Biochemist: A bulky tryptophan sits beside a glutamate in the largely helical site on this target, a barstar family protein from Actinomadura.

The target sequence is MTTPPHWLTLTSDPVRAAVDGHACRTRAAFFREAARALAFPDYFGHNWDAFLDCLRDLDRPALTVARADELLADEDPRHLAILLGILAEWEVPTTLAAAPERMPVLRTRLAAALP

The starting antibody Fv is VH: QVQLVQSGAEVKKPGSSVKVSCKASGGSIRVYLIGWVRQAPGQGLEWVGSVYAILGTTNYARKFQGRVTITADKSSNIAYMELTSLRFEDTAVYYCARFEESDDYSSPGDYSFYIDVWGQGTTVTVSS VL: QSALTQPPSASGSPGQSVTISCTGTYNDGSRFVSFSWYQQHAGKVPKLMIFEDSKRPSGVPDRFSGSKSGNTASLTVSGLQAEDEADYYCSSFDSINGVFVFGGGTKLTVL

The predicted pose of the binder on its target:
């Protein structure tokens, strides 16, 4: 991927992140951290269907991820693709941050996960 | 609470095509693997293929490669299976199914699926 | 491609226990695969009985139990009842090839 879609920003600059990719290497950890950061209701079911529903109900959601090269890195690659597909469908403004030396890893993972 | 409702029975001639629809109600198909399983008269269950609706990615059983196309329309909540170049042995009940991913892993990288919702089935008869 | 082997038939008398086996083979050596089991009465839609090797969906009686040892999954039906007469299919997902596989089915007869 040479140019990210308009809803997606990649940066090596310091960010004020909602979630940390290091703490979100698995789906379970991501759902827990996303629910906290985005204030999902207590009945959130910790699965992609529930994530989609909760995200859709937010007023103008946005997502900023630090150490995004580690986001869902312990999962089968299709899970990052599912997350990005959800964000793309509603064009949720998303910032993925990684250290300059980790940016090639992030870009490779994104090229495989974005349509 | 999620239900899968399939299109009605079809009678087709050899060499023609059939397209079966599967409409979900009570929940979205967007983030699910939706698949098709068939059963010929007196025979066992046979997986045909699947699509991950939000991703558009598909996998097909080897024997159907080149003859089957499985799609999902996220906006209408309908999945489709089209089977071409029909043969007499394609006579079967075709079930659509929603697959759920197992979340009880013993190690990283282990994962599996099971079918948690079945459609009612669509009988396709290939007869001259 | 992966294959799952079941006995073609099994039988028991009311009140007894019957165990149906399902043995998997993988082309690239051994890999642990989560197994599921489906019950199908004649002319009916299959029903999920066991998932993740041993878990029961809500509404499935606890006399249905599942287990796995190595590449062999087992479905045990205890306290056998007449309504348990059905075909039983094991299934597993081959994560290497991205394919879903069914066993050939076992016809359970209640004597």
């Amino acid at each position: 991927m040479t140019t990210p879609p308009h809803w997606l920003t990649l940066t090596s600059d310091p960010v004020r992140a909602a979630v940390d990719g290091h703490a979100c290497r698995t789906r379970a950890a991501f759902f827990r951290e996303a629910a906290r950061a985005l204030a999902f209701p207590d009945y959130f079911g910790h699965n992609w269907d529930a994530f989609l529903d909760c995200l859709r109900d937010l007023d103008r959601p946005a997502l900023t991820v630090a150490r995004a090269d580690e986001l869902l890195a312990d999962e089968d690659p299709r899970h990052l693709a599912i997350l990005l597909g959800i964000l793309a469908e509603w064009e949720v403004p998303t910032t993925l941050a990684a250290a300059p030396e980790r940016m090639p890893v992030l870009r490779t993972r994104l090229a495989a996960a974005l349509p | 609470q999620v239900q899968l409702v399939q299109s009605g029975a079809e009678v087709k001639k050899p060499g023609s095509s059939v397209k079966v629809s599967c409409k979900a109600s009570g929940g979205s198909i967007r983030v699910y693997l939706i698949g098709w399983v068939r059963q010929a008269p007196g025979q066992g269950l046979e997986w045909v293929g699947s699509v991950y609706a939000i991703l558009g990615t598909t996998n097909y059983a080897r024997k159907f490669q080149g003859r089957v196309t499985i799609t999902a329309d996220k906006s209408s909540n309908i999945a489709y299976m089209e089977l071409t170049s029909l043969r007499f042995e394609d006579t079967a009940v075709y079930y659509c199914a929603r697959f759920e991913e197992s979340d009880d892993y013993s190690s990283p990288g282990d994962y599996s699926f099971y079918i948690d919702v079945w459609g009612q089935g669509t009988t396709v008869t290939v007869s001259s | 491609q992966s294959a799952l082997t079941q006995p073609p038939s099994a039988s028991g008398s009311p009140g007894q226990s019957v165990t149906i086996s399902c043995t998997g083979t993988y082309n690239d050596g051994s890999r642990f695969v989560s197994f599921s089991w489906y019950q199908q009465h004649a002319g009916k839609v299959p029903k999920l009985m066991i998932f993740e090797d041993s878990k029961r969906p809500s509404g499935v009686p606890d006399r249905f139990s599942g287990s796995k040892s190595g590449n062999t999954a087992s479905l045990t039906v205890s306290g056998l009842q007449a309504e348990d007469e059905a075909d039983y299919y094991c299934s597993s997902f081959d994560s290497i090839n991205g394919v879903f596989v069914f066993g050939g089915g076992t016809k359970l007869t209640v004597l």

Structural biologist: Every structure and outcome here is computed, with no measured affinity behind it. Numbering is sequential along each chain. HC and LC mark the antibody's heavy and light chains, and unprefixed residues are the target's.

Biochemist: The first round swaps HC R to S at position 30, in CDR-H1, and HC T to L at position 57, in CDR-H2. What happens?

Structural biologist: The arginine rests against L52 and forms a salt bridge with E89, while the threonine has no stable contact. Predicted binding is weaker, so the start stays. Serine only grazes those partners and is probably too small.

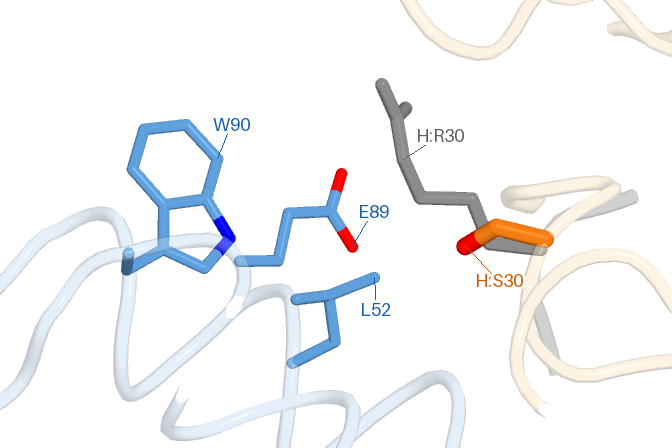
HC R to S at position 30 near L52, E89 and W90, with the old side chain gray, the new orange and the target blue. Dashes in these pictures mark polar contacts in a single prediction; the text goes by what most predictions agree on, which may be fewer bonds.

Biochemist: What about HC S to H at position 28?

Structural biologist: That CDR-H1 serine just brushes D49. Predicted affinity increases, making this the best design so far. Histidine lies against L52 and D53, hydrogen bonding to D53 and, through its backbone, D49. Its longer polar side chain seems to suit this acidic patch.

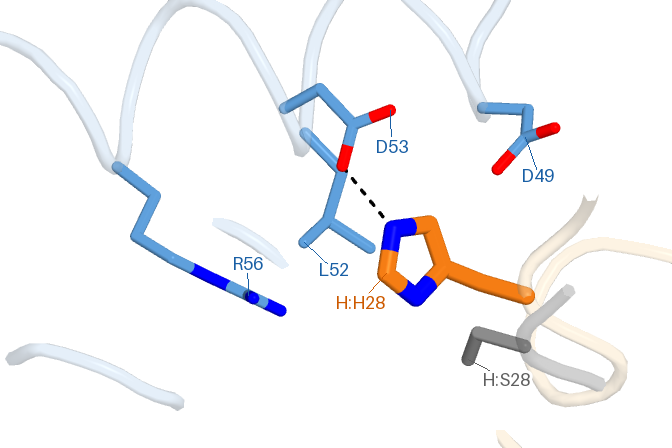
HC S to H at position 28, beside D49, L52 and D53.

Biochemist: Next come HC R to I at position 30 and HC F to Y at position 113.

Structural biologist: The arginine meets L52 and E89, and the CDR-H3 phenylalanine skims R78. The calculation favors the pair, and both carry forward. Isoleucine meets W90, tyrosine hydrogen bonds to R78, and framework HC K74 reaches E89 and W90. Either swap could be responsible.

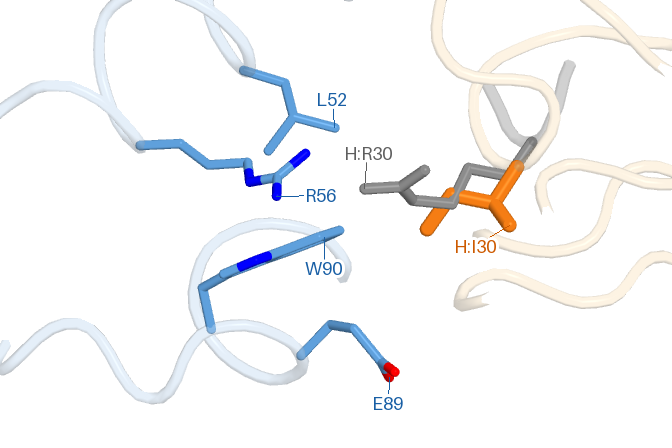
HC R to I at position 30, near L52, E89 and W90.

Biochemist: And HC Y to F at position 52 with HC T to V at position 58?

Structural biologist: In CDR-H2, the tyrosine grazes R78 and I82, and the threonine has no steady partner. The modelled interaction gets stronger, so both stay. Phenylalanine settles against I82, while valine makes no lasting contact. A less polar ring may suit I82, though its effect isn't isolated.

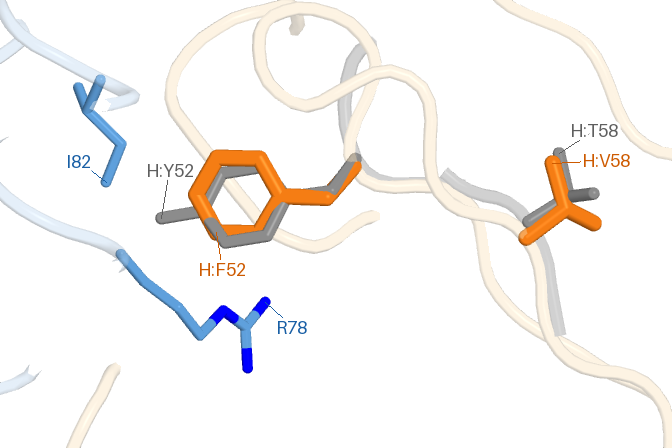
HC Y to F at position 52 and T to V at position 58, with R78 and I82.

Biochemist: How about HC V to L at position 31 and HC Y to V at position 111?

Structural biologist: HC V31 touches W48, D49 and I86, and HC Y111 in CDR-H3 lies against D76 and R78. Predicted affinity is lower, and neither is kept. Those contacts survive and leucine adds L52, while HC H28 loses R56. The contacts offer no clear explanation.

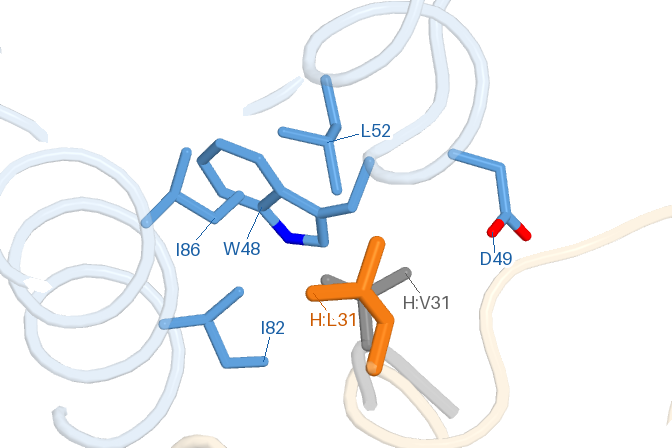
HC V to L at position 31, among W48, D49, L52 and I86.

Biochemist: Then HC I to M at position 30 and HC D to A at position 116?

Structural biologist: The isoleucine touches only W90, and the CDR-H3 aspartate has no stable contact. Predicted binding is stronger, and both join the best design so far. Methionine spans L52, E89 and W90, perhaps thanks to its flexible length. HC S106 also gains a hydrogen bond to R27, and HC P108 meets D74 and E75, so the alanine might help by settling CDR-H3.

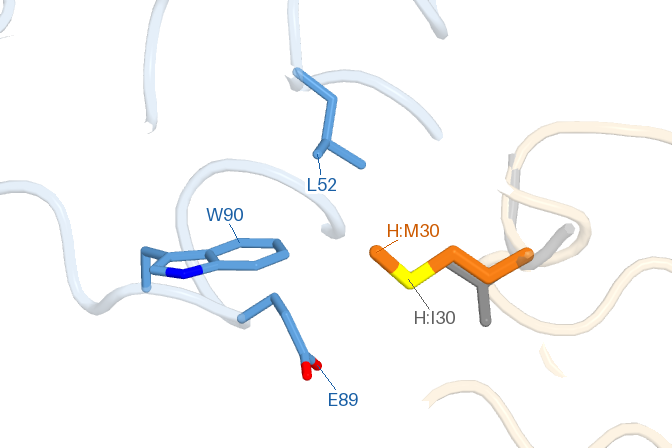
HC I to M at position 30, with L52, E89 and W90.

Biochemist: What does HC H to S at position 28 do now?

Structural biologist: Histidine contacts D49, L52 and D53. Predicted affinity decreases, so histidine stays. Serine retains only the backbone bond to D49, suggesting that the ring's contacts matter.

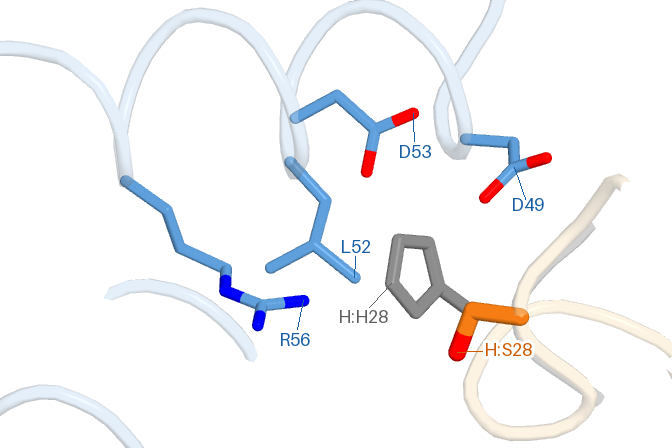
HC H to S at position 28, near D49, L52 and D53.

Biochemist: Take HC L to Y at position 55 with HC P to N at position 108.

Structural biologist: The CDR-H2 leucine covers R78, A81 and I82, and the proline lies along target loop residues D74, E75 and D76. Predicted binding is much weaker, and both are dropped. Tyrosine keeps only A81, asparagine has no steady contact, and HC G109 loses its backbone bond to D76. Poor ring fit or a looser CDR-H3 could explain it.

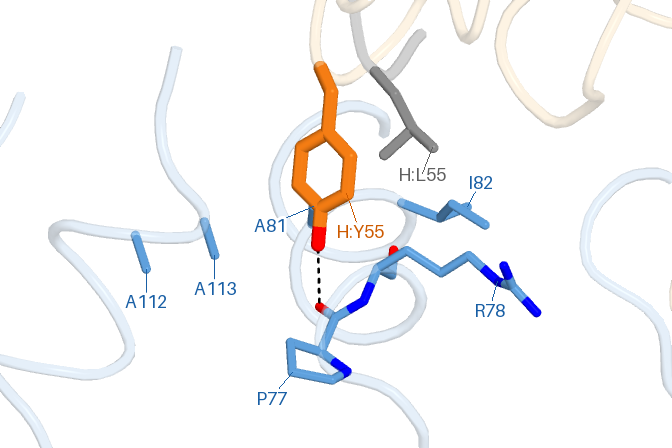
HC L to Y at position 55, beside R78, A81 and I82.

Biochemist: And HC Y to F at position 32 plus HC Y to R at position 111?

Structural biologist: HC Y32 hydrogen bonds to D49, while HC Y111 meets D76 and R78. The calculation strongly disfavors the pair, so both tyrosines remain. Phenylalanine lacks the hydroxyl for that bond, and arginine puts positive charge beside R78. Both plausibly hurt.

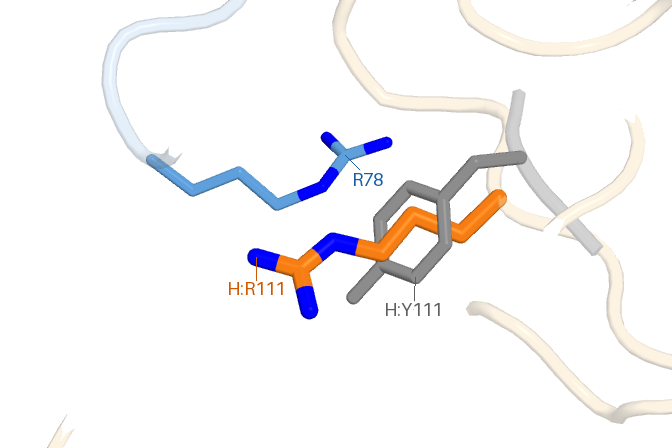
HC Y to R at position 111 near R78, with the old binder laid onto the new pose.

Biochemist: What of HC F to L at position 52 and HC I to L at position 54?

Structural biologist: Both old residues touch I82, and the isoleucine also meets G85 and I86. Predicted affinity is far lower, and neither swap survives. HC L52 hardly reaches I82, and HC L54 loses I86. Shape apparently matters here as well as hydrophobicity.

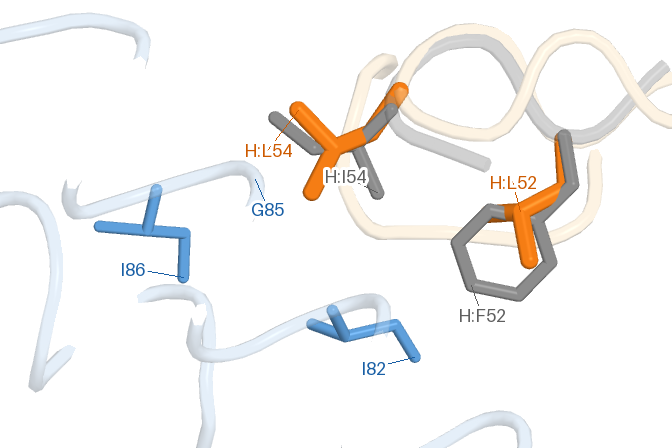
HC F to L at position 52 and I to L at position 54, with I82, G85 and I86.

Biochemist: Next is HC I to F at position 54 with HC S to Q at position 106.

Structural biologist: Isoleucine sits on I82, G85 and I86, and serine bonds to R27. The modelled interaction gets much weaker, so both are discarded. Phenylalanine misses I86 and glutamine loses R27. The ring may fit the helix poorly, but either swap could contribute.

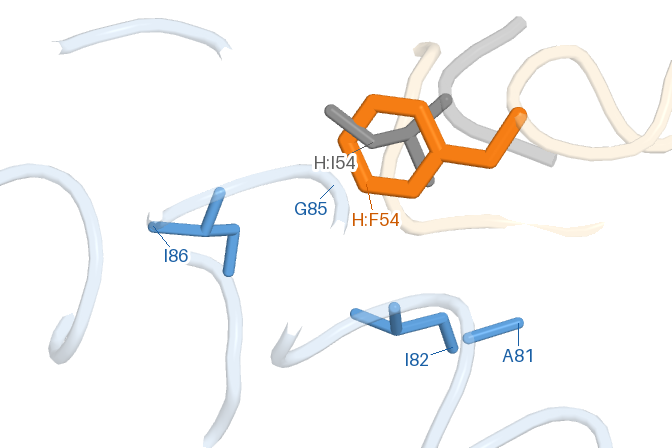
HC I to F at position 54, near I82, G85 and I86.

Biochemist: And HC Y to E at position 111 alone?

Structural biologist: Tyrosine rests on D76 and R78. Predicted binding is weaker, and tyrosine stays. Glutamate gains a salt bridge with R78 but loses D76. A broad neutral ring probably suits these oppositely charged neighbours better.

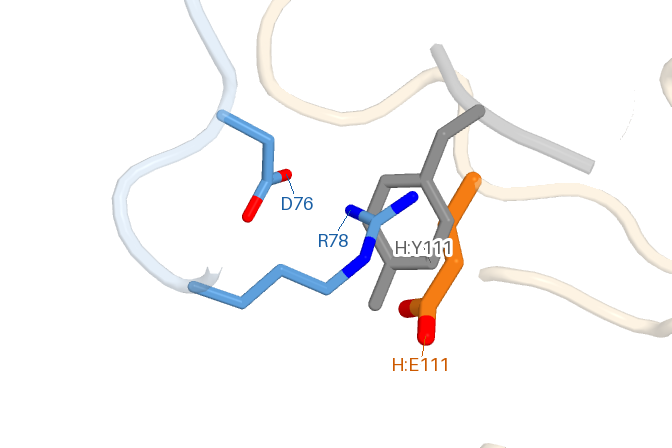
HC Y to E at position 111, beside D76 and R78.

Biochemist: What about HC I to K at position 54?

Structural biologist: The isoleucine covers I82, G85 and I86. Predicted affinity decreases sharply, and lysine is rejected. No reliable pose emerges, so its contacts are unknown, but burying charge on that nonpolar patch is likely costly.

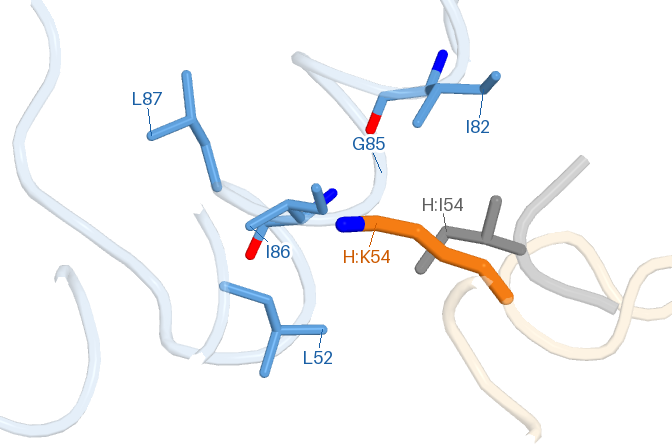
HC I to K at position 54, laid onto the earlier pose near I82, G85 and I86.

Biochemist: Then HC H to Y at position 28 with HC I to F at position 54?

Structural biologist: Histidine meets D49, L52 and D53, and isoleucine meets I82, G85 and I86. Predicted binding is far weaker, and neither carries forward. Tyrosine adds a hydrogen bond to R56, but the pose shifts. Phenylalanine leaves I82 and I86, and HC E101 nears the similarly charged D76. Bulk at HC position 54 may be the problem.

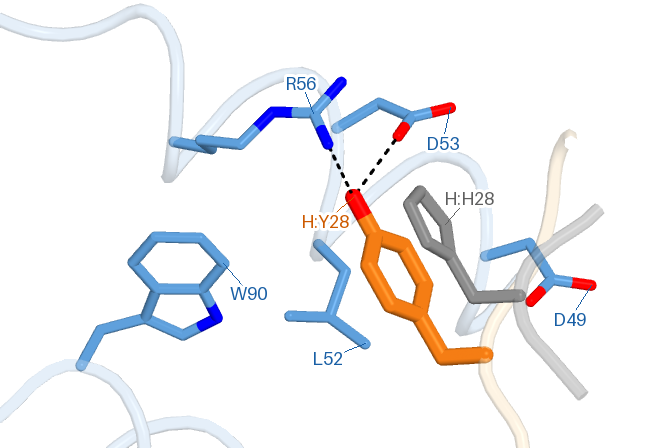
HC H to Y at position 28, with D49, L52, D53 and R56.

Biochemist: How does HC F to W at position 52 fare?

Structural biologist: Phenylalanine leans on I82. The swap is heavily disfavored by the calculation and dropped. Tryptophan still touches I82, but CDR-H3 loses contacts with R27, D74 and E75. Perhaps the larger ring disturbs that loop.

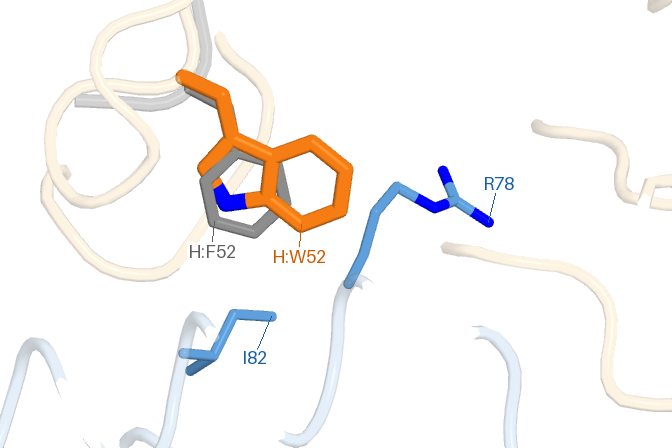
HC F to W at position 52, beside R78 and I82.

Biochemist: And HC H to Y at position 28 with HC Y to W at position 113?

Structural biologist: Histidine engages D49, L52 and D53, and HC Y113 bonds to R78. Predicted affinity is lower, so neither stays. HC Y28 keeps those partners and adds R56, while tryptophan finds no steady contact. The lost R78 bond may outweigh any gain.

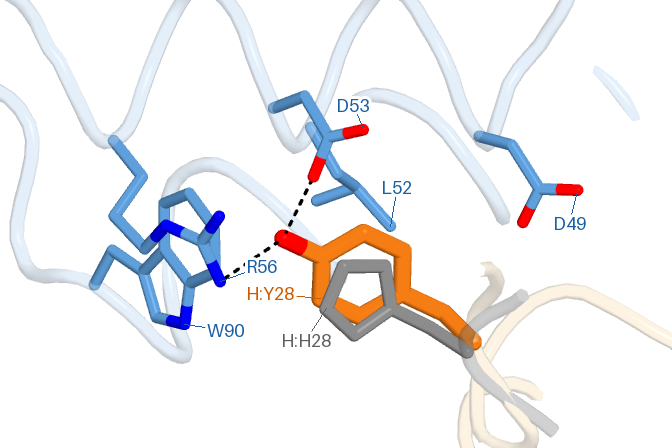
HC H to Y at position 28, near D49, D53, R56 and W90.

Biochemist: What about HC S to H at position 106 with HC Y to E at position 111?

Structural biologist: Serine bonds to R27, and tyrosine touches D76 and R78. The modelled interaction gets weaker, and both are set aside. Histidine has no stable partner, glutamate touches only R78, and HC P108 leaves D74 and E75, suggesting a less well seated loop.

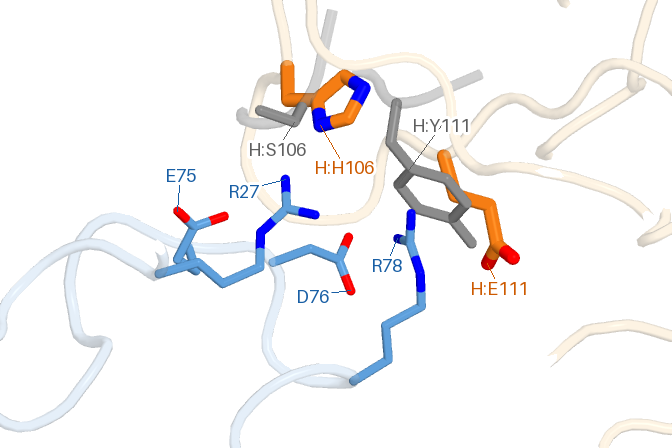
HC S to H at position 106 and Y to E at position 111, with R27, E75, D76 and R78.

Biochemist: Which design is best overall?

Structural biologist: The one from round six, whose predicted binding is much stronger than the start's, with a confidently modelled interface. It carries HC H28, HC M30, HC F52, HC V58, HC Y113 and HC A116, with LC unchanged.

Its sequence is VH: QVQLVQSGAEVKKPGSSVKVSCKASGGHIMVYLIGWVRQAPGQGLEWVGSVFAILGTVNYARKFQGRVTITADKSSNIAYMELTSLRFEDTAVYYCARFEESDDYSSPGDYSYYIAVWGQGTTVTVSS VL: QSALTQPPSASGSPGQSVTISCTGTYNDGSRFVSFSWYQQHAGKVPKLMIFEDSKRPSGVPDRFSGSKSGNTASLTVSGLQAEDEADYYCSSFDSINGVFVFGGGTKLTVL

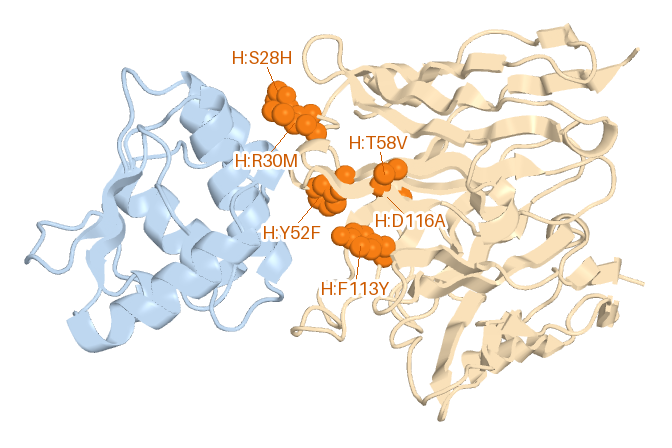
The final complex, with the target pale blue, the binder pale orange and side chains differing from the start as orange spheres.

Biochemist: So what does this target want?

Structural biologist: The predictions favor an interface carried by HC. In CDR-H1, they prefer histidine at position 28 for D53 and methionine at 30 for L52, E89 and W90, retaining HC V31 and HC Y32 by D49. In CDR-H2, they favor closely fitting nonpolar side chains around I82: HC F52, HC I54 and HC L55. In CDR-H3, acidic HC E101, never varied, pairs with R27 and R78, tyrosines at 111 and 113 engage R78, small HC S106 bonds to R27, and HC P108 lines the acidic loop.

Single swaps argue against serine at HC position 28, tryptophan at 52, lysine at 54 and glutamate at 111. Preferences elsewhere rest on paired swaps and are less certain. Above all, every variant replacing HC I54 has far weaker predicted binding.